The target is a PadR family transcriptional regulator from Streptomyces.

Target sequence: MEETSTPRAQWLRGVLDMCLLALMAEAPVYGYEMTVRLAKAGLDVADGSIYPALARLRKRELVTVERRSGGGGPARTYYMPSEAGLRMLRSWSRDWGAFATSIHTIIGPPAREES

Starting antibody Fv, numbered sequentially along each chain: VH: QVQLVQSGAEVKKPGASVKVSCKASGYIFDFHAINWVRQAPGQGLEWMGWIGPFLGKTDYAQKVQGRVTMTADTSTSTAYMDLRSLRSDDTAVYYCARYVFDSSRYSYFVWGQGTTVTVSS VL: DIVMTQTPLSLSVTPGQPASISCKSSQSRLESDSAFRFYWYLQKPGQPPQLLIYEASNRFSGVPDRFSGSGSGTDFTLKISRVEAEDVGIYYCMQFVFMILTFGQGTKVEIK

Co-folded model of the target and the binder:
């Protein structure tokens, strides 16, 4: 990547697929809705990052999609986890927990930053 | 068919707790959040929060934050709403609801039948 | 926070006449097309709420064709072309945005 402006952006690229899959496990969602929900969680992700991540998840068959072309509004692609997607999410979430713990073994326990 | 069946009516004293159950059938319980909504007598409908059974993630309405715990047991396909430190204004019918999204049809909520909780001295 | 505002809050209708209920959502920028997440419910006296219209304009199974819904963005309307006695009750609009169910205040419909 030619420009990695912040460490946070780099970290997010490593976990974005997991975050998207977790959102889908709560209810079917479409791309813009995922962007807004990530932003509410403090994760500012550009459209240019979300849709390639969705494509990766589809290619690995971790999600299923449904396009709705209703009579009143624009068509939308809704994303849902597959059974494999749910198994992967479970494994990923556990592995992230172990990874985060390992990092904090080195850098110290999480601290309440600035006020 | 998605179906949600709730536990029976409860009468409680102020300061007590109530735990309402919502048993799901007709779908893979793990995949879908359960929402809780209540309606006090003569009042409108009020969202209380949701529980995602798969990760155990919850989000609660500000008004009940700190007094409510929502849980789910995937082995029995049952969601629970536990409301503590009950007050008389918690008297209401409590509903669980699940969002249905069908590839060939429609999106809407399926609701449980409601559980009447009465808080009186 | 999203606020759903219904007008009118009360409606007294002569049998056989039309009725119209408006619902306005305070949110518009959170979803570009909120119709997919917009619903109308009827709560008849002594009963739980029952679904009438889903996705803003689609009648649910068993709902008479005298009921119709329309709208998009922030403005939605429920119309009853010819009110009958069985239509008495409180009508709620509801929007499901970002995992939150937000209800209007309700519109009580009565027969004159």
């Amino acid at each position: 990547m030619e420009e990695t402006s912040t460490p946070r952006a780099q970290w997010l690229r490593g976990v974005l697929d997991m975050c998207l899959l977790a959102l889908m496990a709560e209810a079917p969602v479409y791309g813009y809705e995922m962007t807004v929900r990530l932003a509410k969680a403090g994760l500012d992700v550009a459209d240019g990052s979300i849709y390639p991540a969705l494509a990766r998840l589809r290619k690995r068959e971790l999600v299923t999609v449904e396009r709705r072309s209703g009579g009143g509004g624009p068509a939308r692609t809704y994303y849902m986890p597959s059974e494999a997607g749910l198994r992967m999410l479970r494994s990923w979430s556990r592995d992230w927990g172990a990874f985060a713990t390992s990092i904090h073994t080195i850098i110290g326990p999480p601290a309440r930053e600035e006020s | 068919q998605v179906q949600l069946v709730q536990s029976g009516a409860e009468v409680k004293k102020p300061g007590a707790s109530v735990k309402v159950s919502c048993k799901a059938s007709g779908y893979i319980f793990d995949f879908h959040a359960i929402n809780w909504v209540r309606q006090a007598p003569g009042q409108g409908l009020e969202w209380m929060g949701w529980i995602g059974p798969f990760l155990g993630k919850t989000d609660y309405a500000q008004k009940v934050q700190g007094r409510v715990t929502m849980t789910a047991d995937t082995s029995t396909s049952t969601a629970y709403m536990d409301l503590r430190s009950l007050r008389s204004d918690d008297t209401a019918v409590y509903y669980c609801a699940r969002y249905v999204f069908d590839s060939s049809r429609y999106s809407y909520f399926v609701w449980g039948q409601g559980t009447t909780v009465t808080v009186s001295s | 926070d999203i606020v759903m505002t219904q007008t009118p809050l009360s409606l007294s209708v002569t049998p056989g006449q039309p009725a119209s209920i408006s619902c306005k959502s305070s949110q518009s920028r959170l979803e570009s097309d909120s119709a997919f997440r917009f619903y109308w419910y009827l709560q008849k006296p002594g009963q739980p709420p029952q679904l009438l219209i889903y996705e803003a304009s689609n009648r649910f199974s068993g709902v008479p064709d005298r009921f119709s819904g329309s709208g998009s963005g922030t403005d939605f309307t429920l119309k009853i072309s010819r009110v009958e006695a069985e239509d008495v009750g409180i009508y709620y609009c509801m929007q499901f945005v970002f995992m939150i169910l937000t209800f209007g205040q309700g519109t009580k419909v009565e027969i004159k």

Every structure here is a computed model, and every binding outcome is a prediction rather than a measurement.

What happens with heavy-chain D102W/R105W and light-chain M99H?

Prediction: The variant is predicted to bind far worse than the start. Originally, heavy-chain D102 hydrogen-bonds through its backbone to target R68, heavy-chain R105 grazes that arginine, and light-chain M99 rests against target E26 and A27. Two tryptophans may overcrowd the loop, but the variant cannot be placed reliably on the target, so the cause is uncertain.

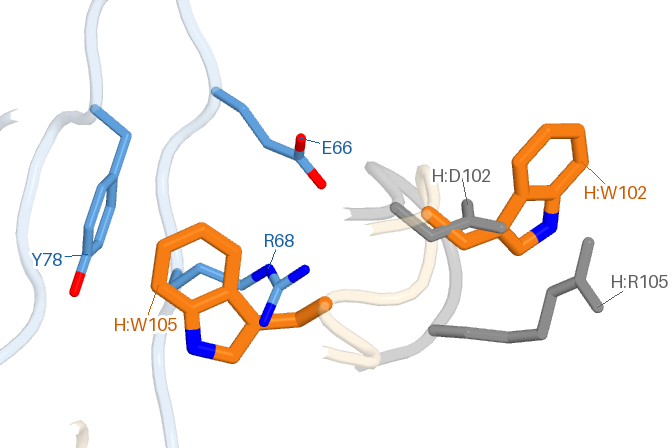
Heavy-chain D102W/R105W laid onto the earlier pose near target E66, R68 and Y78, with old side chains gray, new ones orange and target residues blue. In every panel, a dashed line is a polar contact in that particular model; the description keeps to bonds found in a majority of the models.

How does the starting design respond to heavy-chain F101E and light-chain F36N?

Prediction: Predicted affinity falls sharply. Heavy-chain F101 sits among target P28, E66, R68, Y78 and M80, while light-chain F36 lies against target G70 and R76. No dependable complex emerges for the variant. Giving up both rings probably sacrifices packing, and the new glutamate may repel target E66.

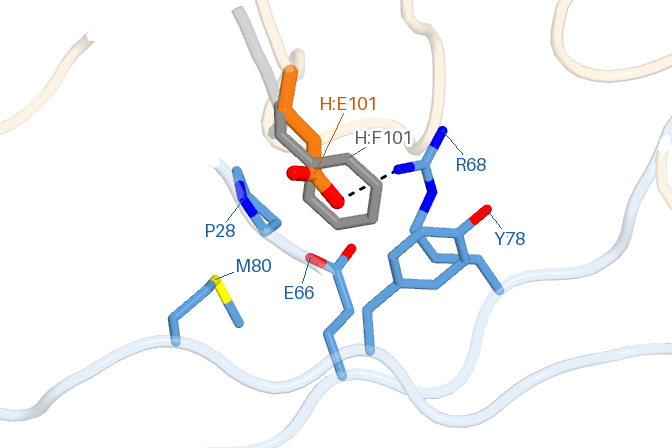
Heavy-chain F101E with target P28, E66, R68, Y78 and M80.

What about heavy-chain F54Y/S103K with light-chain L30Y?

Prediction: This variant is predicted to bind worse, so the start remains the running best. Heavy-chain F54 covers L86, L89 and R90 on a target helix, whereas tyrosine keeps only R90, perhaps because its hydroxyl suits the leucines poorly. Heavy-chain K103 loses the backbone hydrogen bond that serine makes to target E66. Light-chain Y30 gains packing against target Y32, but the gains do not offset the losses.

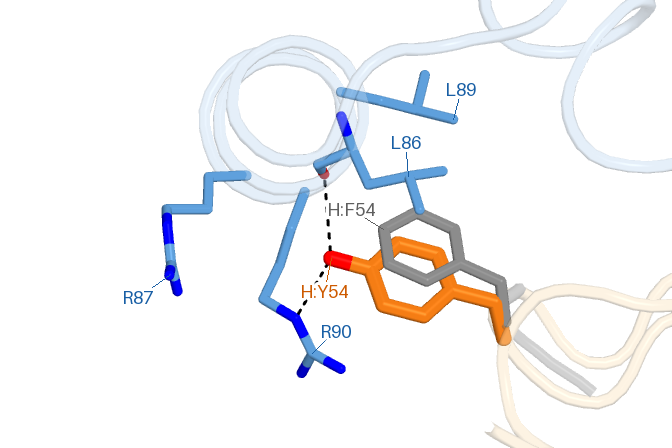
Heavy-chain F54Y beside target L86, R87, L89 and R90.

What do heavy-chain F54V/Y106D do?

Prediction: Predicted affinity rises greatly, and both mutations enter the running best. Valine reaches the same target L86, L89 and R90 with less bulk, while heavy-chain position 106 only brushes target R68 before and after. Nearby, heavy-chain D30 gains a salt bridge to target R90, and heavy-chain I28 and H32 settle against target E83 and P28, respectively. A compact hydrophobic residue may let the neighboring loop approach, though neither mutation is tested alone.

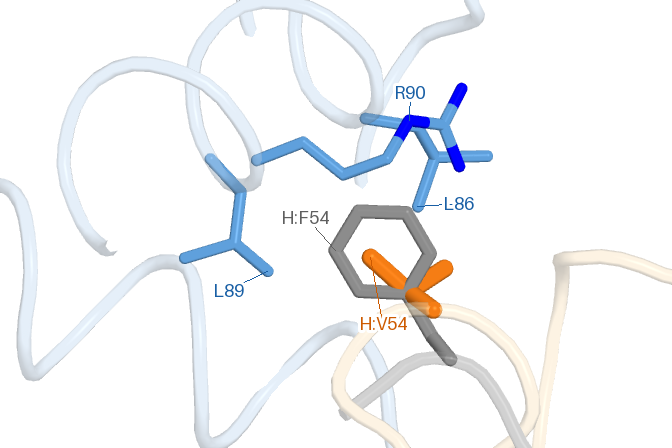
Heavy-chain F54V beside target L86, L89 and R90.

Where do heavy-chain D30E/A33H/K57N take this design?

Prediction: It is predicted to bind much worse than the running best. Heavy-chain E30 keeps the salt bridge to target R90, but the arrangement around target E26 changes. Histidine packs and hydrogen-bonds there in place of alanine's backbone-to-backbone bond, and asparagine gives up lysine's salt bridge. The binder shifts, losing contacts with target P28, E83 and L89, which suggests limited room at heavy-chain position 33.

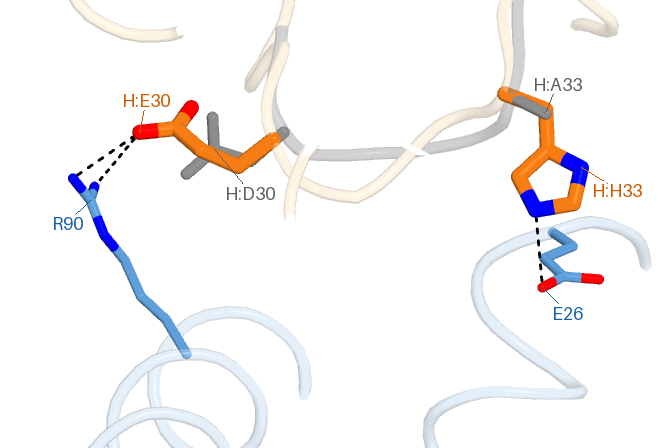
Heavy-chain D30E/A33H with target E26 and R90, the old binder laid onto the new pose.

How does heavy-chain F101A fare alongside light-chain D33N/F36Y?

Prediction: Predicted affinity falls. Alanine is too short to fill the phenylalanine's site and only skims target P28 and M80. Light-chain N33 loses aspartate's hydrogen bond to target Y30 and its salt bridge to R76. Light-chain Y36 finds a hydrogen bond to target R68 and packs against R68 and Y78, apparently too little to compensate.

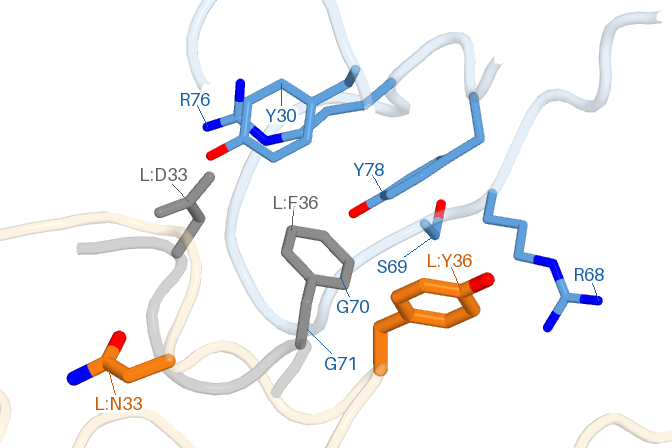
Light-chain D33N/F36Y near target Y30, R68, G70, R76 and Y78.

What follows from heavy-chain Y99L and light-chain D33Y/M99Y?

Prediction: The combination is predicted to bind worse. Heavy-chain L99 still meets target P28. Light-chain Y99 spreads over a wider patch than methionine and hydrogen-bonds to the backbone of target L23. However, light-chain Y33 cannot form a salt bridge with target R76, and heavy-chain K57 loses its bridge to target E26. The added aromatic surface may be worth less than those charge pairs.

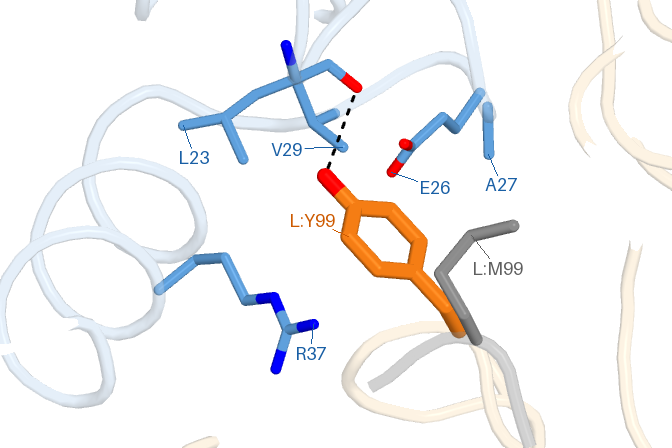
Light-chain M99Y among target L23, E26, A27, V29 and R37.

What is the effect of heavy-chain Y99W/F101N with light-chain R37V?

Prediction: Predicted affinity falls steeply. In the running best, both heavy-chain rings touch target P28, while light-chain R37 hydrogen-bonds to that proline's backbone and pairs with target E33. The variant has no trustworthy bound model, but disturbing so much around the proline at once is a plausible cause.

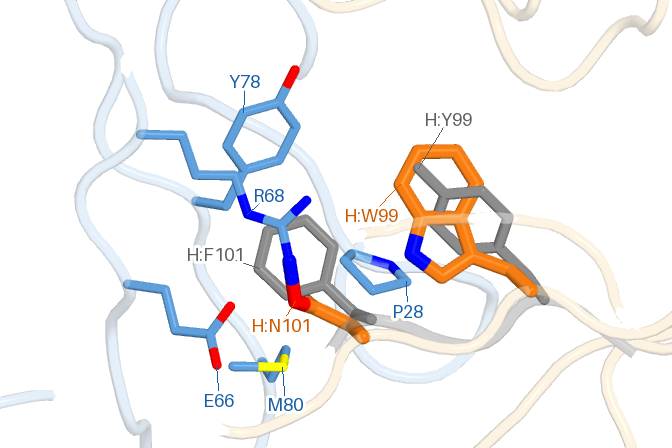
Heavy-chain Y99W/F101N with target P28, E66, R68, Y78 and M80.

How do heavy-chain I28N/R105K/D106K compare with the running best?

Prediction: The variant is predicted to bind better, and all three mutations carry forward. Heavy-chain K105 trades a backbone hydrogen bond to target R68 for packing against it and a salt bridge to target E66. That pairing may outweigh the repulsion between lysine and arginine, although it does not persist in later models. Heavy-chain N28 and K106 touch the target only lightly, so credit is hard to assign.

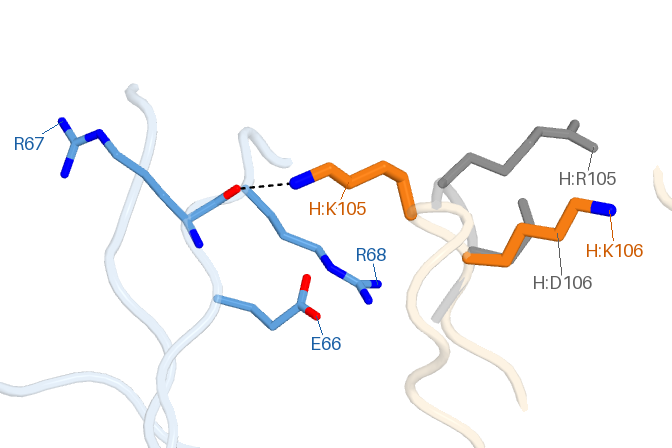
Heavy-chain R105K/D106K near target E66, R67 and R68.

What if heavy-chain K105W is paired with light-chain F98W?

Prediction: This pair is predicted to bind worse. Heavy-chain W105 lies against target E66 and R68 but has no charge to offer the glutamate, and heavy-chain D102 loses its backbone bond to R68. Light-chain W98 keeps target V36 while exchanging E33 and R37 for K40. Tryptophan may be too bulky at one or both sites.

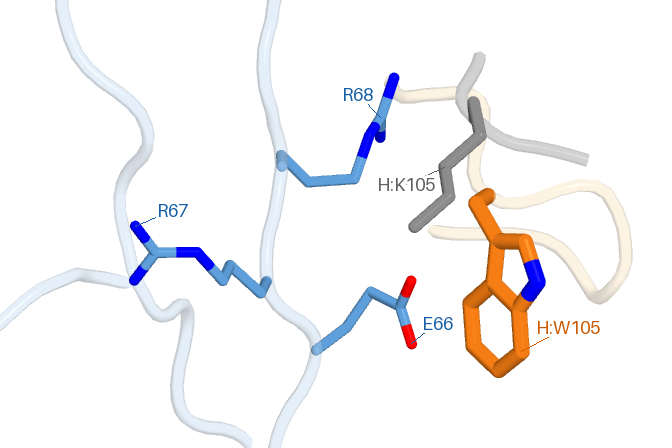
Heavy-chain K105W near target E66, R67 and R68.

And heavy-chain H32Y with light-chain F98L?

Prediction: Predicted affinity rises, making this the new running best. Heavy-chain Y32 retains histidine's packing along target E26, A27 and P28, bonds backbone to backbone with A25, and extends to P81. Light-chain L98 holds target V36 and R37 with a smaller hydrophobic group, and neighboring M99 now reaches that arginine too. Either mutation could be improving the fit.

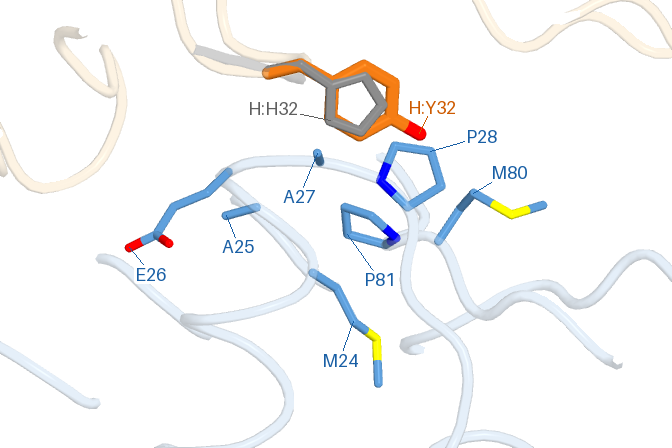
Heavy-chain H32Y with target A25, E26, A27, P28 and P81.

What comes of heavy-chain K57N/S107W and light-chain S32E?

Prediction: Predicted affinity holds about steady, and the running best stays. Heavy-chain N57 turns a salt bridge to target E26 into a hydrogen bond, while light-chain E32 makes the opposite exchange at target R76. Heavy-chain W107 covers target P28, E66, R68 and Y78 but largely displaces heavy-chain F101 from that patch. One ring seems to substitute for another.

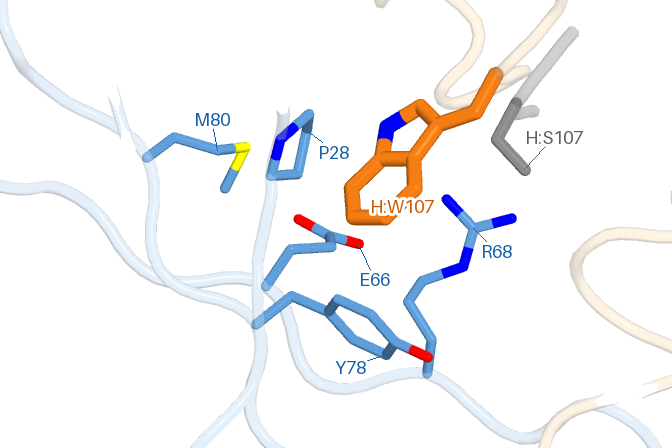
Heavy-chain S107W with target P28, E66, R68, Y78 and M80.

How does the design take heavy-chain Y32H/V54L plus light-chain R37Y?

Prediction: It is predicted to bind about equally well, and the mutations are not kept. Heavy-chain H32 gives up target P81, while heavy-chain L54 preserves valine's helix contacts. Light-chain Y37 loses the bonds to target P28 and E33, but light-chain R29 picks up a salt bridge to E33, possibly cushioning the loss.

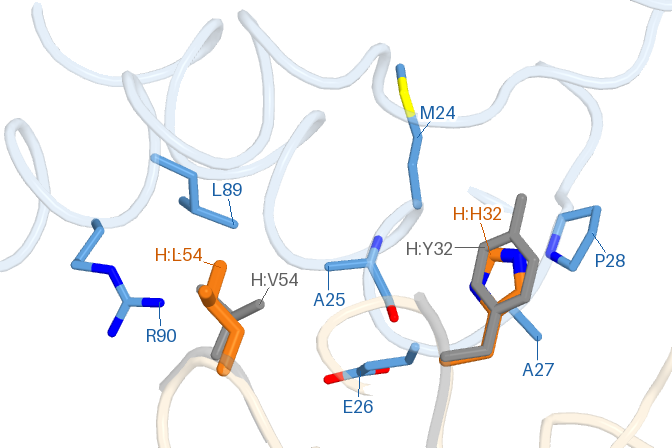
Heavy-chain Y32H/V54L near target A25, E26, A27, P28, L89 and R90.

What happens with heavy-chain F101R and light-chain F96W?

Prediction: There is little change in predicted affinity, so the running best stands. Heavy-chain R101 sheds much of the ring's packing but stays against target R68 and forms a salt bridge with E66. Unlike glutamate, alanine or asparagine, arginine offers length and positive charge, which may explain why it is tolerated. Light-chain W96 touches target A27 just as phenylalanine does.

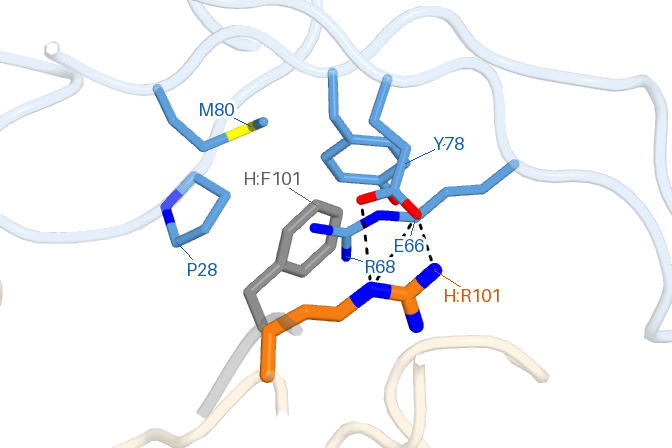
Heavy-chain F101R among target P28, E66, R68, Y78 and M80.

Where does heavy-chain Y99H with light-chain D33N lead?

Prediction: Predicted binding is roughly unchanged, and neither mutation carries forward. Histidine maintains the contact with target P28, and light-chain position 33 moves its packing from target Y30 to R76. The aspartate has no salt bridge in this running best, so removing its charge may cost little.

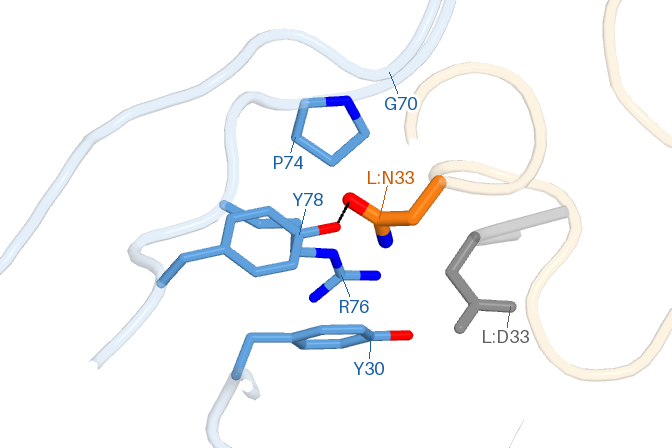
Light-chain D33N near target Y30, G70, P74, R76 and Y78.

What do heavy-chain D30Q/V54A bring?

Prediction: The variant is predicted to bind much like the running best, which it does not replace. Glutamine hydrogen-bonds to target R90 in place of the salt bridge, and alanine makes only glancing contact with the target helix. These sparser contacts do not explain the even result.

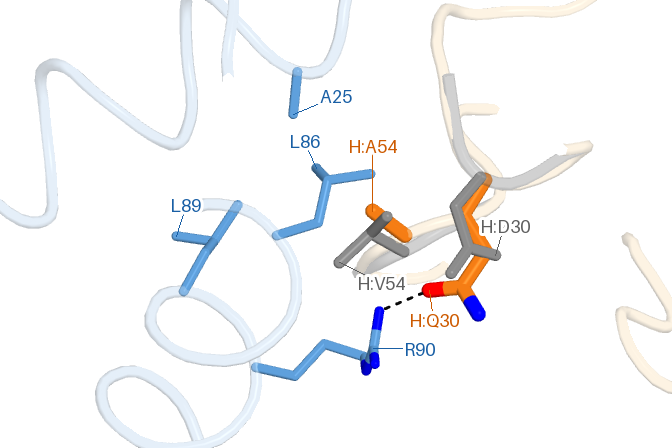
Heavy-chain D30Q/V54A beside target A25, L86, L89 and R90.

How do heavy-chain F31Y/K106Q fare?

Prediction: Predicted affinity stays about level, and the mutations are left out. Heavy-chain Y31 adds hydrogen bonds to the backbone of target P81, S82 and E83, but packs less widely, and heavy-chain Y32 loses its backbone bond to target A25. These effects may cancel. Heavy-chain position 106 remains at the fringe of target R68.

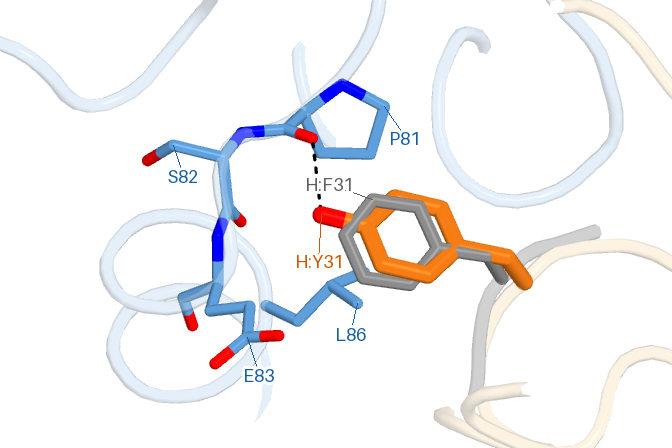
Heavy-chain F31Y with target P81, S82, E83 and L86.

The best design overall carries heavy-chain I28N/H32Y/F54V/R105K/Y106K and light-chain F98L. It is predicted to bind far better than the start, with a confidently modeled interface.

Final sequence: VH: QVQLVQSGAEVKKPGASVKVSCKASGYNFDFYAINWVRQAPGQGLEWMGWIGPVLGKTDYAQKVQGRVTMTADTSTSTAYMDLRSLRSDDTAVYYCARYVFDSSKKSYFVWGQGTTVTVSS VL: DIVMTQTPLSLSVTPGQPASISCKSSQSRLESDSAFRFYWYLQKPGQPPQLLIYEASNRFSGVPDRFSGSGSGTDFTLKISRVEAEDVGIYYCMQFVLMILTFGQGTKVEIK

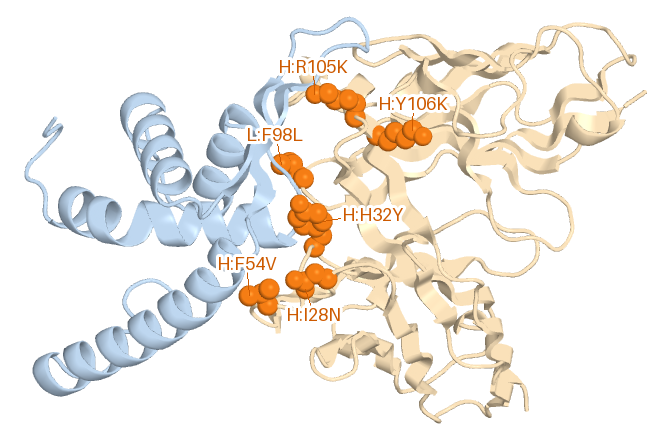
The whole final complex, with the target pale blue, the binder pale orange and side chains that differ from the start as orange spheres.

The predictions favor a binder that surrounds target residues A25 to P28. Heavy-chain Y32 and a small A33 supply backbone hydrogen bonds, heavy-chain W50 and K57 meet target E26, and a ring at heavy-chain 99 rests on target P28. The adjoining target patch of E66, R68, Y78 and M80 appears to need a large side chain. Heavy-chain F101 provides it, though variants with arginine there or tryptophan at heavy-chain 107 do about as well.

Against target L86, L89 and R90, the favored designs put an aliphatic residue at heavy-chain 54, with aspartate or glutamine at heavy-chain 30 engaging the arginine. They also carry lysine at heavy-chain 105 near target R68, and leucine at light-chain 98 against target V36 and R37.

The predictions disfavor variants with a short or acidic residue at heavy-chain 101, a ring at heavy-chain 33 or 54, or tryptophan at heavy-chain 105. Because the mutations come in groups, each preference is an inference, but the pattern suggests that added bulk helps little when it displaces contacts the binder already makes.